The target is a GNAT family N-acetyltransferase from Alphaproteobacteria bacterium, and the sequence may be just one domain of it.

Target: MMATLIRRATADDAARIGAIARAAYAKYVSRIGREPAPMVADFAGHIAAEHVVVVKTAGVVDGYMVAWAETDAYFVDNIAVGPARQGRGLGRKLMAHAADEAKRRHLPAIRLYTNAAMTENLSMYAHMEFIETHRVVEKGFARVYMRWTVPAGEK

Starting binder: NDSGSPEAKRVRREVMRIAYKLQRAGALSAEYVEIVRKVAKDASLARLKRILGVLQSAEARLN

This is the structural model for those sequences.
């Protein structure tokens, strides 16, 4: 049984996080015709802004989440788990952390988007009880925005 | 798991009625509604009620 830890990212994590993002999003390049935003994101900047947590298994960073509080939601900008570690619930653990952060901050919801071509992500978020709120083309990407509402008894 | 209970079945039917209504109104994509159908099929009563609440809020905003 491997120990799983979520902690705030530090500057030393930036290269590993970038590698995870590139590995996890690589399969979508052909579907989208360009690199998804997480593959070229400024992770060092997000780490300095304290927007990033990592999930570790047995001392190894296997996934990350970039997120921050907005006025009426905790916004998850992007989230990824290394391909070799996918299917083991690490993404759900990171999203559970986001839910805890939303509750701690008294925010009513988590908000996120995924590219319309990332059908696996759309299905995963719907299974986590996210509801699609709208679709929009932004920065040349076809994005599906989704919202998870903090249950009333937990706010 | 109470996903087969009479109350769960009633709530599941209402979830799908509203999801389809939102789809017809252009508020939800057909793709998303199909995922809701699959999720709702085996969902517990508690989960169905949460989904229903979210859909009802979206339905209220149609007007």
């Amino acid at each position: 049984m491997m120990a799983t830890l979520i902690r705030r990212a530090t500057a030393d994590d930036a290269a590993r996080i970038g590698a995870i993002a590139r590995a996890a999003y690589a399969k979508y390049v052909s579907r989208i015709g360009r690199e998804p935003a997480p593959m070229v994101a400024d992770f060092a900047g997000h780490i300095a802004a304290e927007h990033v947590v990592v999930v570790k298994t047995a001392g190894v960073v296997d996934g990350y989440m970039v997120a921050w509080a907005e006025t009426d939601a905790y916004f998850v900008d992007n989230i990824a788990v290394g391909p070799a570690r996918q299917g083991r619930g690490l993404g759900r653990k990171l999203m559970a952390h986001a839910a805890d952060e939303a509750k701690r901050r008294h925010l009513p919801a988590i908000r996120l988007y995924t590219n319309a071509a990332m059908t696996e992500n759309l299905s995963m978020y719907a299974h986590m009880e996210f509801i699609e709120t709208h679709r929009v083309v932004e920065k040349g990407f076809a994005r599906v925005y989704m919202r998870w509402t903090v249950p009333a008894g937990e706010k | 798991n109470d996903s087969g209970s009479p109350e769960a079945k009633r709530v599941r039917r209402e979830v799908m009625r509203i999801a389809y209504k939102l789809q017809r109104a252009g508020a939800l994509s057909a793709e998303y509604v199909e995922i809701v159908r699959k999720v709702a099929k085996d969902a517990s009563l508690a989960r169905l009620k949460r989904i229903l609440g979210v859909l009802q809020s979206a339905e209220a905003r149609l007007n």

Every structure and every effect on binding below was computed by a structure prediction model and never measured, so treat them as reasonable guesses.

### Mutant 1: R47A

For this binder, R47A was predicted to hinder binding, by a plain margin, so the starting design stayed the running best. Arg47 sits in the binder's third helix. Its side chain hydrogen-bonded to the backbone of the target's His127 and formed a salt bridge with Glu129. The model could not place the Ala47 mutant reliably, so there are no new contacts to compare. The likely reason is that alanine has neither the charge nor the polar group to replace those two bonds.

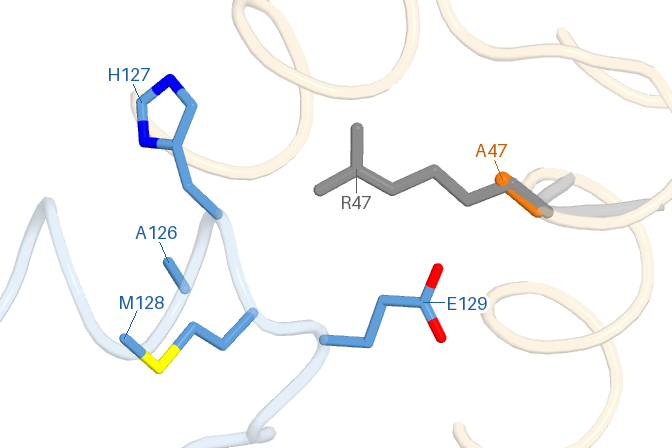
R47A laid onto the earlier design's pose, near Ala126, His127, Met128 and Glu129 of the target; the old side chain is gray, the new one orange and the target's residues blue. Only one of the repeated predictions is pictured each time, with dashes for its possible hydrogen bonds; the discussion ignores those that don't recur across predictions.

### Mutant 2: Y32H

Y32H yielded a binder that, compared to the running best, was predicted to grip the target less firmly. The drop was plain, and the change was dropped. Tyr32, in the binder's second helix, lay against the target's Phe130, Ile131, Glu132 and Met146, and its side chain hydrogen-bonded to the backbone of Phe130. With His32 the predicted pose was too uncertain to read. Histidine is smaller and more polar than tyrosine, which probably suits this largely greasy patch less well.

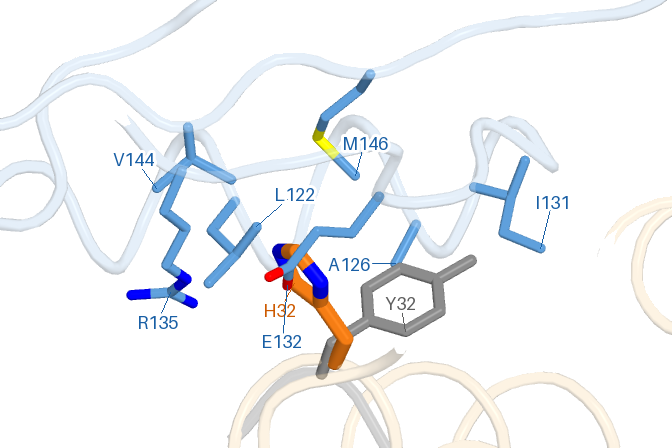
Y32H laid onto the earlier design's pose, with target residues including Ala126, Ile131, Glu132 and Met146.

### Mutant 3: V54K

Tagged V54K; the binder was now predicted to bind the target far more readily, and it became the running best. Val54, in the third helix, had touched only Ile131 of the target. Lys54 kept that contact and added Glu129 and Trp148. Elsewhere, the backbone of the binder's Ser29 gained a hydrogen bond to Glu132, while Arg47 came close to the target's Arg92, a pairing of like charges. A positive charge near Glu129 is a plausible source of the gain, helped by lysine's longer reach.

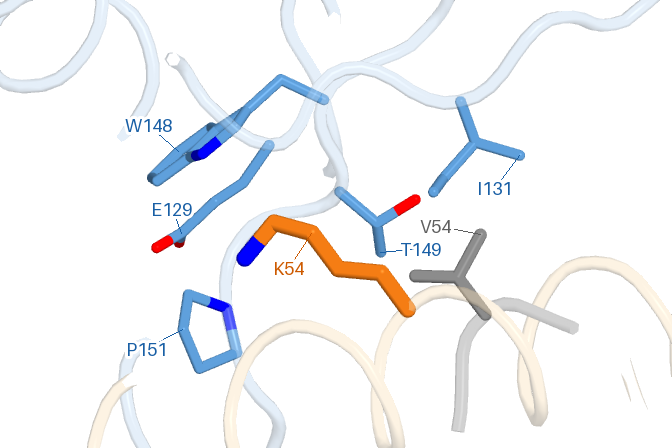
V54K beside the target's Glu129, Ile131, Trp148, Thr149 and Pro151.

### Mutant 4: S29D

What was modeled in this case was S29D, and it appeared to impair binding to the target severely. The V54K design remained the running best. Ser29 lies in the loop before the binder's second helix. It hydrogen-bonded to the target's Glu132 through both backbone and side chain, and to Arg135 as well. No trustworthy pose came out for Asp29. A negative charge next to Glu132 would be expected to repel it, and the nearby Arg135 apparently did not make up for that.

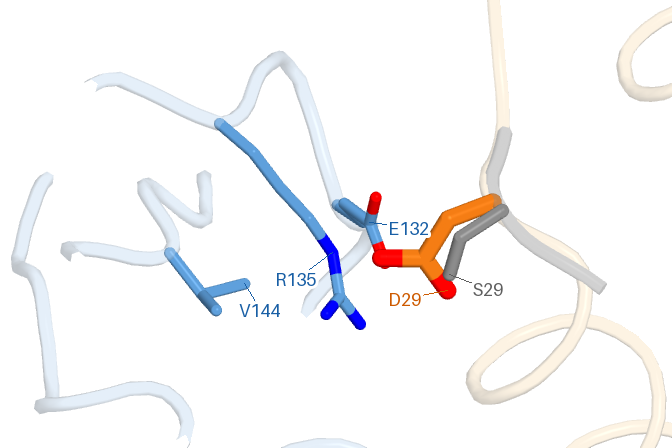
S29D laid onto the earlier design's pose, near Glu132, Arg135 and Val144 of the target.

### Mutant 5: S57Q

For this binder, S57Q was predicted to be binding-neutral, and the running best was kept. Ser57, in the third helix, made only a glancing contact with the target's Thr149. Gln57 settled against Thr149 and hydrogen-bonded to it. On paper that is a better set of contacts, yet the prediction hardly moved. Perhaps one extra polar contact here is worth little.

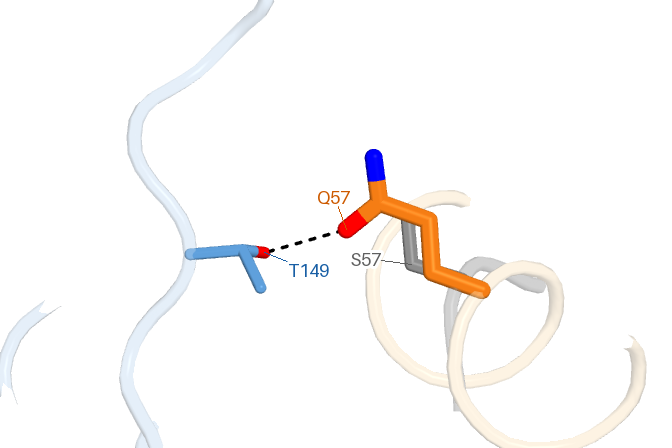
S57Q beside the target's Thr149.

### Mutant 6: V39S

V39S yielded a binder that, compared to the running best, was predicted to grip the target just as firmly; it was not carried forward. Val39, in the second helix, rested against the target's His127, and the smaller Ser39 only grazed it. Ile35 of the binder also let go of Ser123, while Arg47 was no longer crowded by the target's Arg92. These small losses and the small relief may have offset each other.

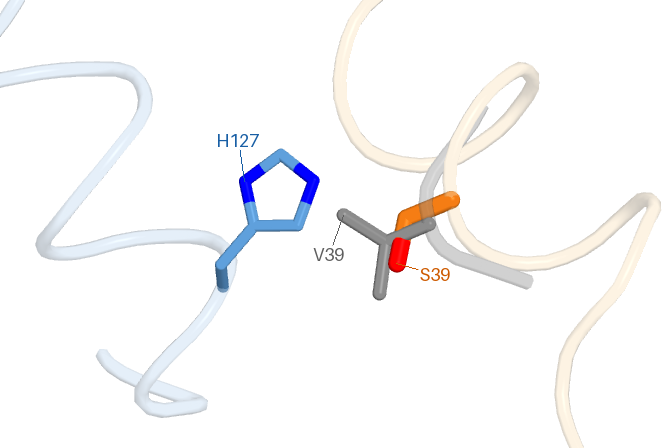
V39S beside the target's His127.

### Mutant 7: K54H

Tagged K54H; the binder was now predicted to bind the target less readily, by a plain margin, and Lys54 was retained. Lys54 had reached the target's Glu129, Ile131 and Trp148. His54 held on to Ile131 and picked up Thr149, but lost both Glu129 and Trp148. The close approach of Arg47 to Arg92 also disappeared, without rescuing the result. Histidine is shorter than lysine and mostly uncharged at neutral pH, so it is probably a weaker partner for Glu129.

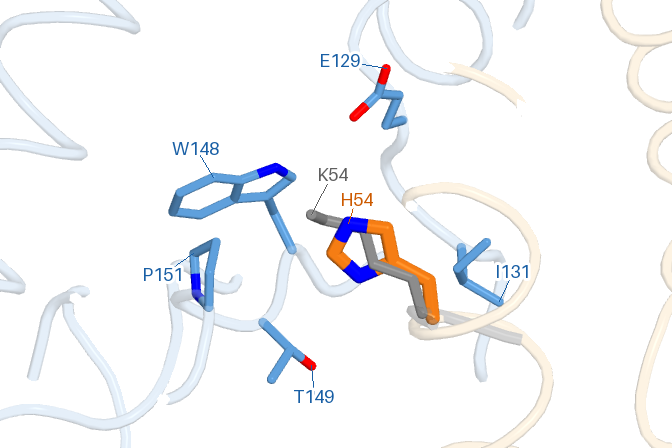
K54H beside the target's Glu129, Ile131, Trp148, Thr149 and Pro151.

### Mutant 8: I35S

What was modeled in this case was I35S, and it appeared to impair binding to the target by a wide margin. The running best did not change. Ile35, in the second helix, nestled against the target's Leu122, Ser123 and Ala126. With Ser35 the model no longer settled on a dependable pose. Serine is small and polar, so it likely gives up the greasy contact that Leu122 and Ala126 offer.

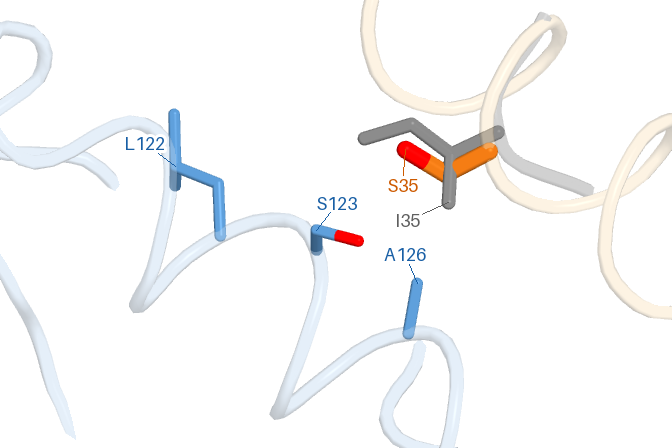
I35S beside the target's Leu122, Ser123 and Ala126.

### Mutant 9: K54D

For this binder, K54D was predicted to hinder binding badly, and the running best kept its lysine. This is the same third-helix position, where Lys54 touched the target's Glu129, Ile131 and Trp148. Asp54 left the predicted complex without a reliable arrangement. The change swaps a positive charge for a negative one, and repulsion from Glu129 is the natural suspect.

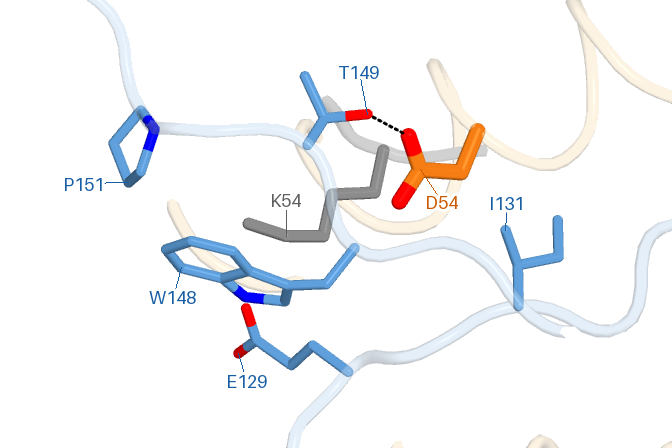
K54D beside the target's Glu129, Ile131, Trp148, Thr149 and Pro151.

### Mutant 10: L55W

L55W yielded a binder that, compared to the running best, was predicted to grip the target far less firmly. It was set aside. Leu55, next along the third helix, pressed on the target's Ile131. The pose predicted for Trp55 was too unsure to interpret. Tryptophan is just as able to make greasy contact but much bulkier, so lack of room is a fair guess.

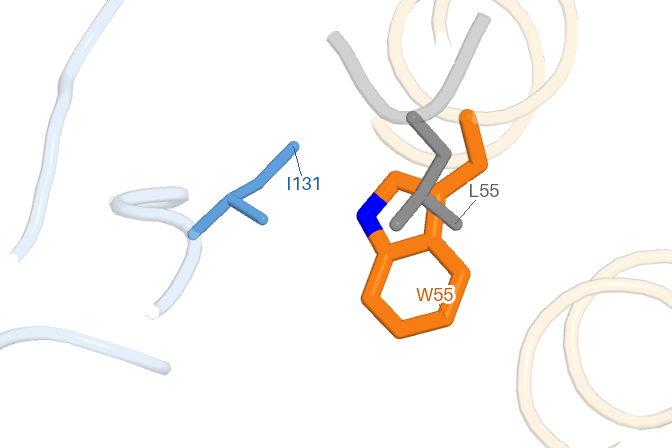
L55W beside the target's Ile131.

### Mutant 11: K54W

Tagged K54W; the binder was now predicted to bind the target far less readily, so Lys54 stayed in the running best. Its contacts with the target's Glu129, Ile131 and Trp148 were again the ones at stake, and again the model offered no clear pose for the replacement. Trp54 has plenty of surface for Ile131 and Trp148 but no positive charge for Glu129, which may be what counts here.

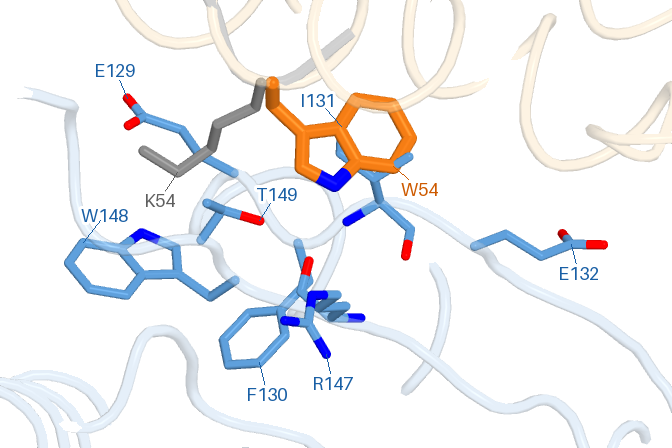
K54W laid onto the earlier design's pose, with target residues including Glu129, Ile131, Trp148 and Thr149.

### Mutant 12: R47L

What was modeled in this case was R47L, and it appeared to impair binding to the target strongly. Arg47 was kept. Leu47 still touched the target's Glu129, but the salt bridge to it and the hydrogen bond to the backbone of His127 were gone. Lys54 gained Thr149, while Glu31 lost Leu122 and Ile35 lost Ser123 and Ala126. Losing Arg47 also removed its clash of charge with Arg92, which evidently did not compensate. As with alanine, an uncharged side chain cannot pair with Glu129.

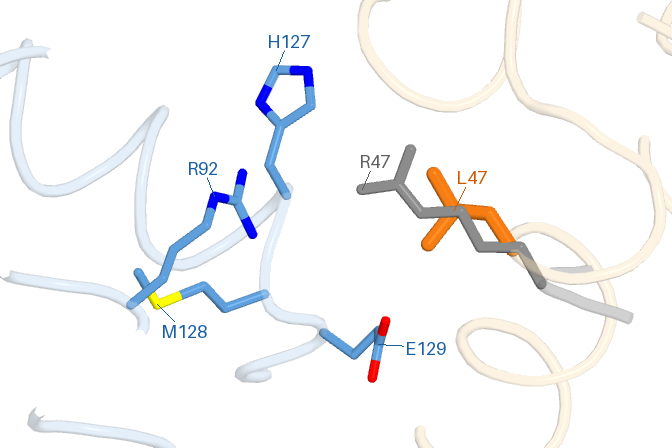
R47L beside the target's Arg92, His127, Met128 and Glu129.

### Mutant 13: S29R

For this binder, S29R was predicted to hinder binding by a large margin, and the running best went on unchanged. Ser29, in the loop, still had its hydrogen bonds to the target's Glu132 and Arg135. Arg29 came without a pose worth reading. Arginine could in principle pair with Glu132, but it also puts a bulky positive charge beside Arg135, and that is probably unwelcome.

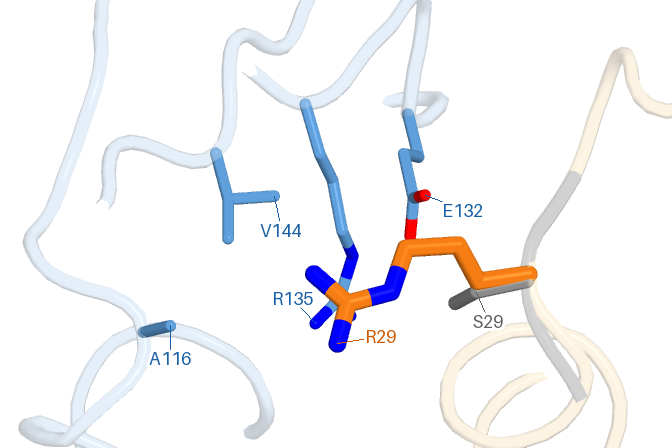
S29R laid onto the earlier design's pose, near Ala116, Glu132, Arg135 and Val144 of the target.

### Mutant 14: Y20K/I35L

Y20K/I35L yielded a binder that, compared to the running best, was predicted to grip the target more firmly. The gain was plain, and the double mutant became the running best. Residue 20, in the first helix, had no steady contact with the target before or after. Leu35 touched the same target residues as Ile35 had: Leu122, Ser123 and Ala126. Around it, Val39 gained Ala126, while Glu31 lost Leu122 and Tyr32 lost Ala126. The contacts don't explain the improvement, and the two changes were never tested apart.

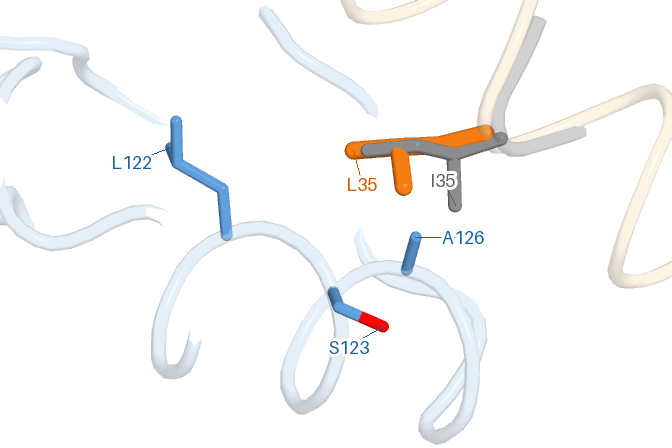
I35L, from the Y20K/I35L mutant, beside the target's Leu122, Ser123 and Ala126.

### Mutant 15: R50Y

Tagged R50Y; the binder was now predicted to bind the target far less readily, and the change was discarded. Arg50, in the third helix, lay against the target's Glu129 and formed a salt bridge with it. Tyr50 gave no pose firm enough to compare. Tyrosine is large but uncharged, so the lost salt bridge is the likeliest cause.

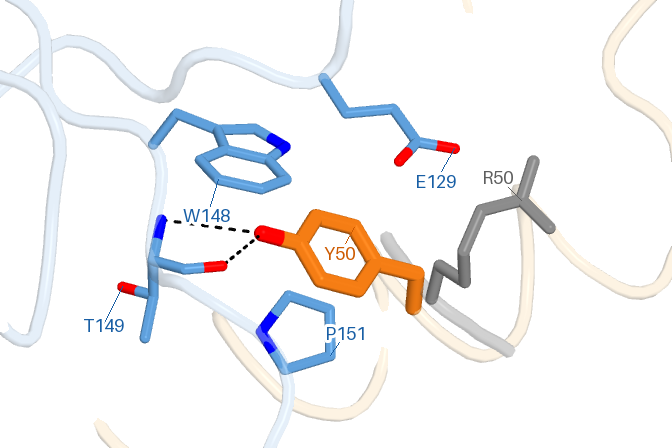
R50Y beside the target's Glu129, Trp148, Thr149 and Pro151.

### Mutant 16: L28M

What was modeled in this case was L28M, and it appeared to enhance binding to the target by a plain margin, making this the running best. Leu28, in the loop before the second helix, rested on the target's Glu132; Met28 only brushed Ile131 and Glu132. The gains came from neighbors. Tyr32 regained Ala126 and added a side-chain hydrogen bond to its backbone, and Ser57 settled on Thr149. Any benefit of methionine may therefore be indirect.

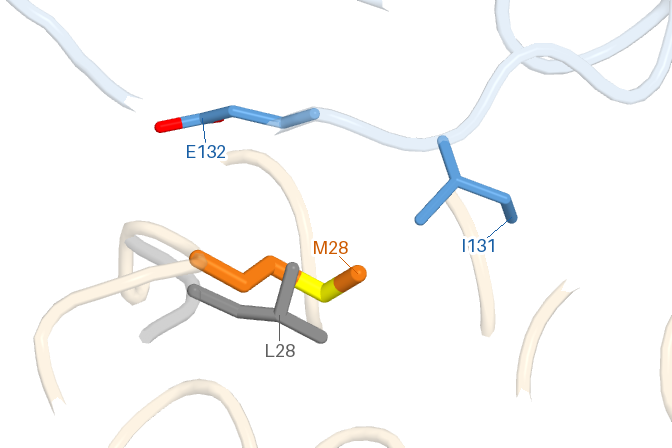
L28M beside the target's Ile131 and Glu132.

### Mutant 17: E31K

For this binder, E31K was predicted to hinder binding, by a plain margin, and it was not kept. Glu31, in the second helix, formed a salt bridge with the target's Arg135. Lys31 merely skimmed Ala116, Thr119 and Arg135. The change turns an attraction into a likely repulsion between two positive charges.

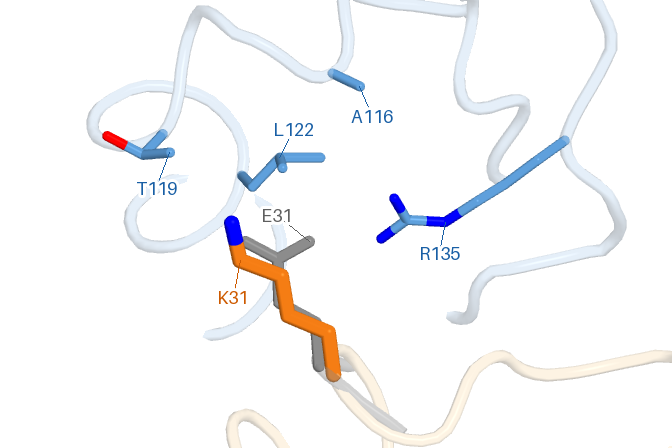
E31K beside the target's Ala116, Thr119, Leu122 and Arg135.

### Mutant 18: S29R

S29R, this time on the L28M background, yielded a binder that, compared to the running best, was predicted to grip the target far less firmly. Ser29 had the same hydrogen bonds to the target's Glu132 and Arg135 as before, and Arg29 once more lacked a believable pose. The neighboring Met28 did not make arginine any more acceptable, which fits the earlier suspicion about Arg135.

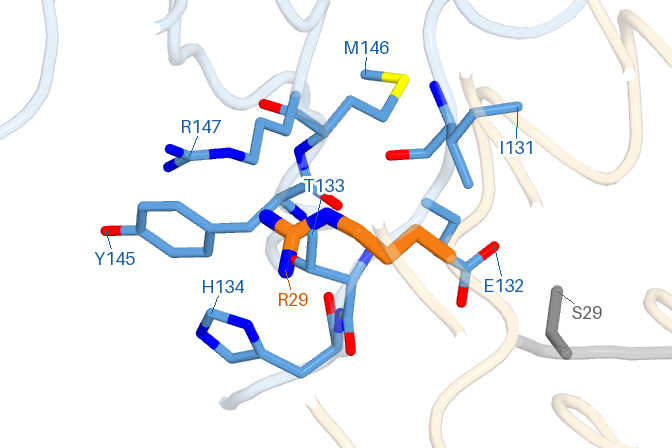
S29R laid onto the earlier design's pose, with target residues including Ile131, Glu132, Thr133 and His134.

### Where it ended up

The best design overall was the L28M mutant, which carries V54K, Y20K, I35L and L28M together. It was predicted to bind far better than the starting design, with a confident interface.

Final binder: NDSGSPEAKRVRREVMRIAKKLQRAGAMSAEYVELVRKVAKDASLARLKRILGKLQSAEARLN

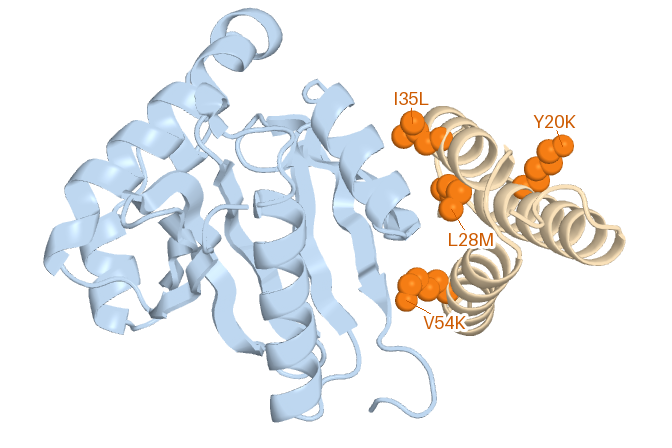
The whole final complex, with the target in pale blue, the binder in pale orange and the side chains that differ from the start as orange spheres.

### What this target wants from a binder

The predictions favor positive charge around the target's Glu129. Arg47 and Arg50 both form salt bridges with it, and every replacement tried at either position was predicted to be worse. Position 54 follows the same trend: lysine did better than valine, histidine, aspartate or tryptophan, so length, charge and contact with Ile131 and Trp148 seem to matter together.

Near the target's Arg135, the preference is for a negative Glu31 and a small, uncharged Ser29. Both aspartate and arginine at 29 were predicted to be far worse, perhaps because Glu132 and Arg135 sit side by side and either charge meets its like.

The second helix needs a greasy side chain at 35, against Leu122 and Ala126, and Tyr32 for its broad contact and hydrogen bonding. Leucine at 35 looks at least tolerable, but its share of the gain with Y20K is unknown. At 55, leucine is favored over tryptophan.

Positions 39 and 57 look forgiving on the evidence of one change each. Methionine at 28 is favored, though its own contacts don't show why. The things to avoid are losing the arginines facing Glu129, placing like charges together, and putting a small polar residue at 35.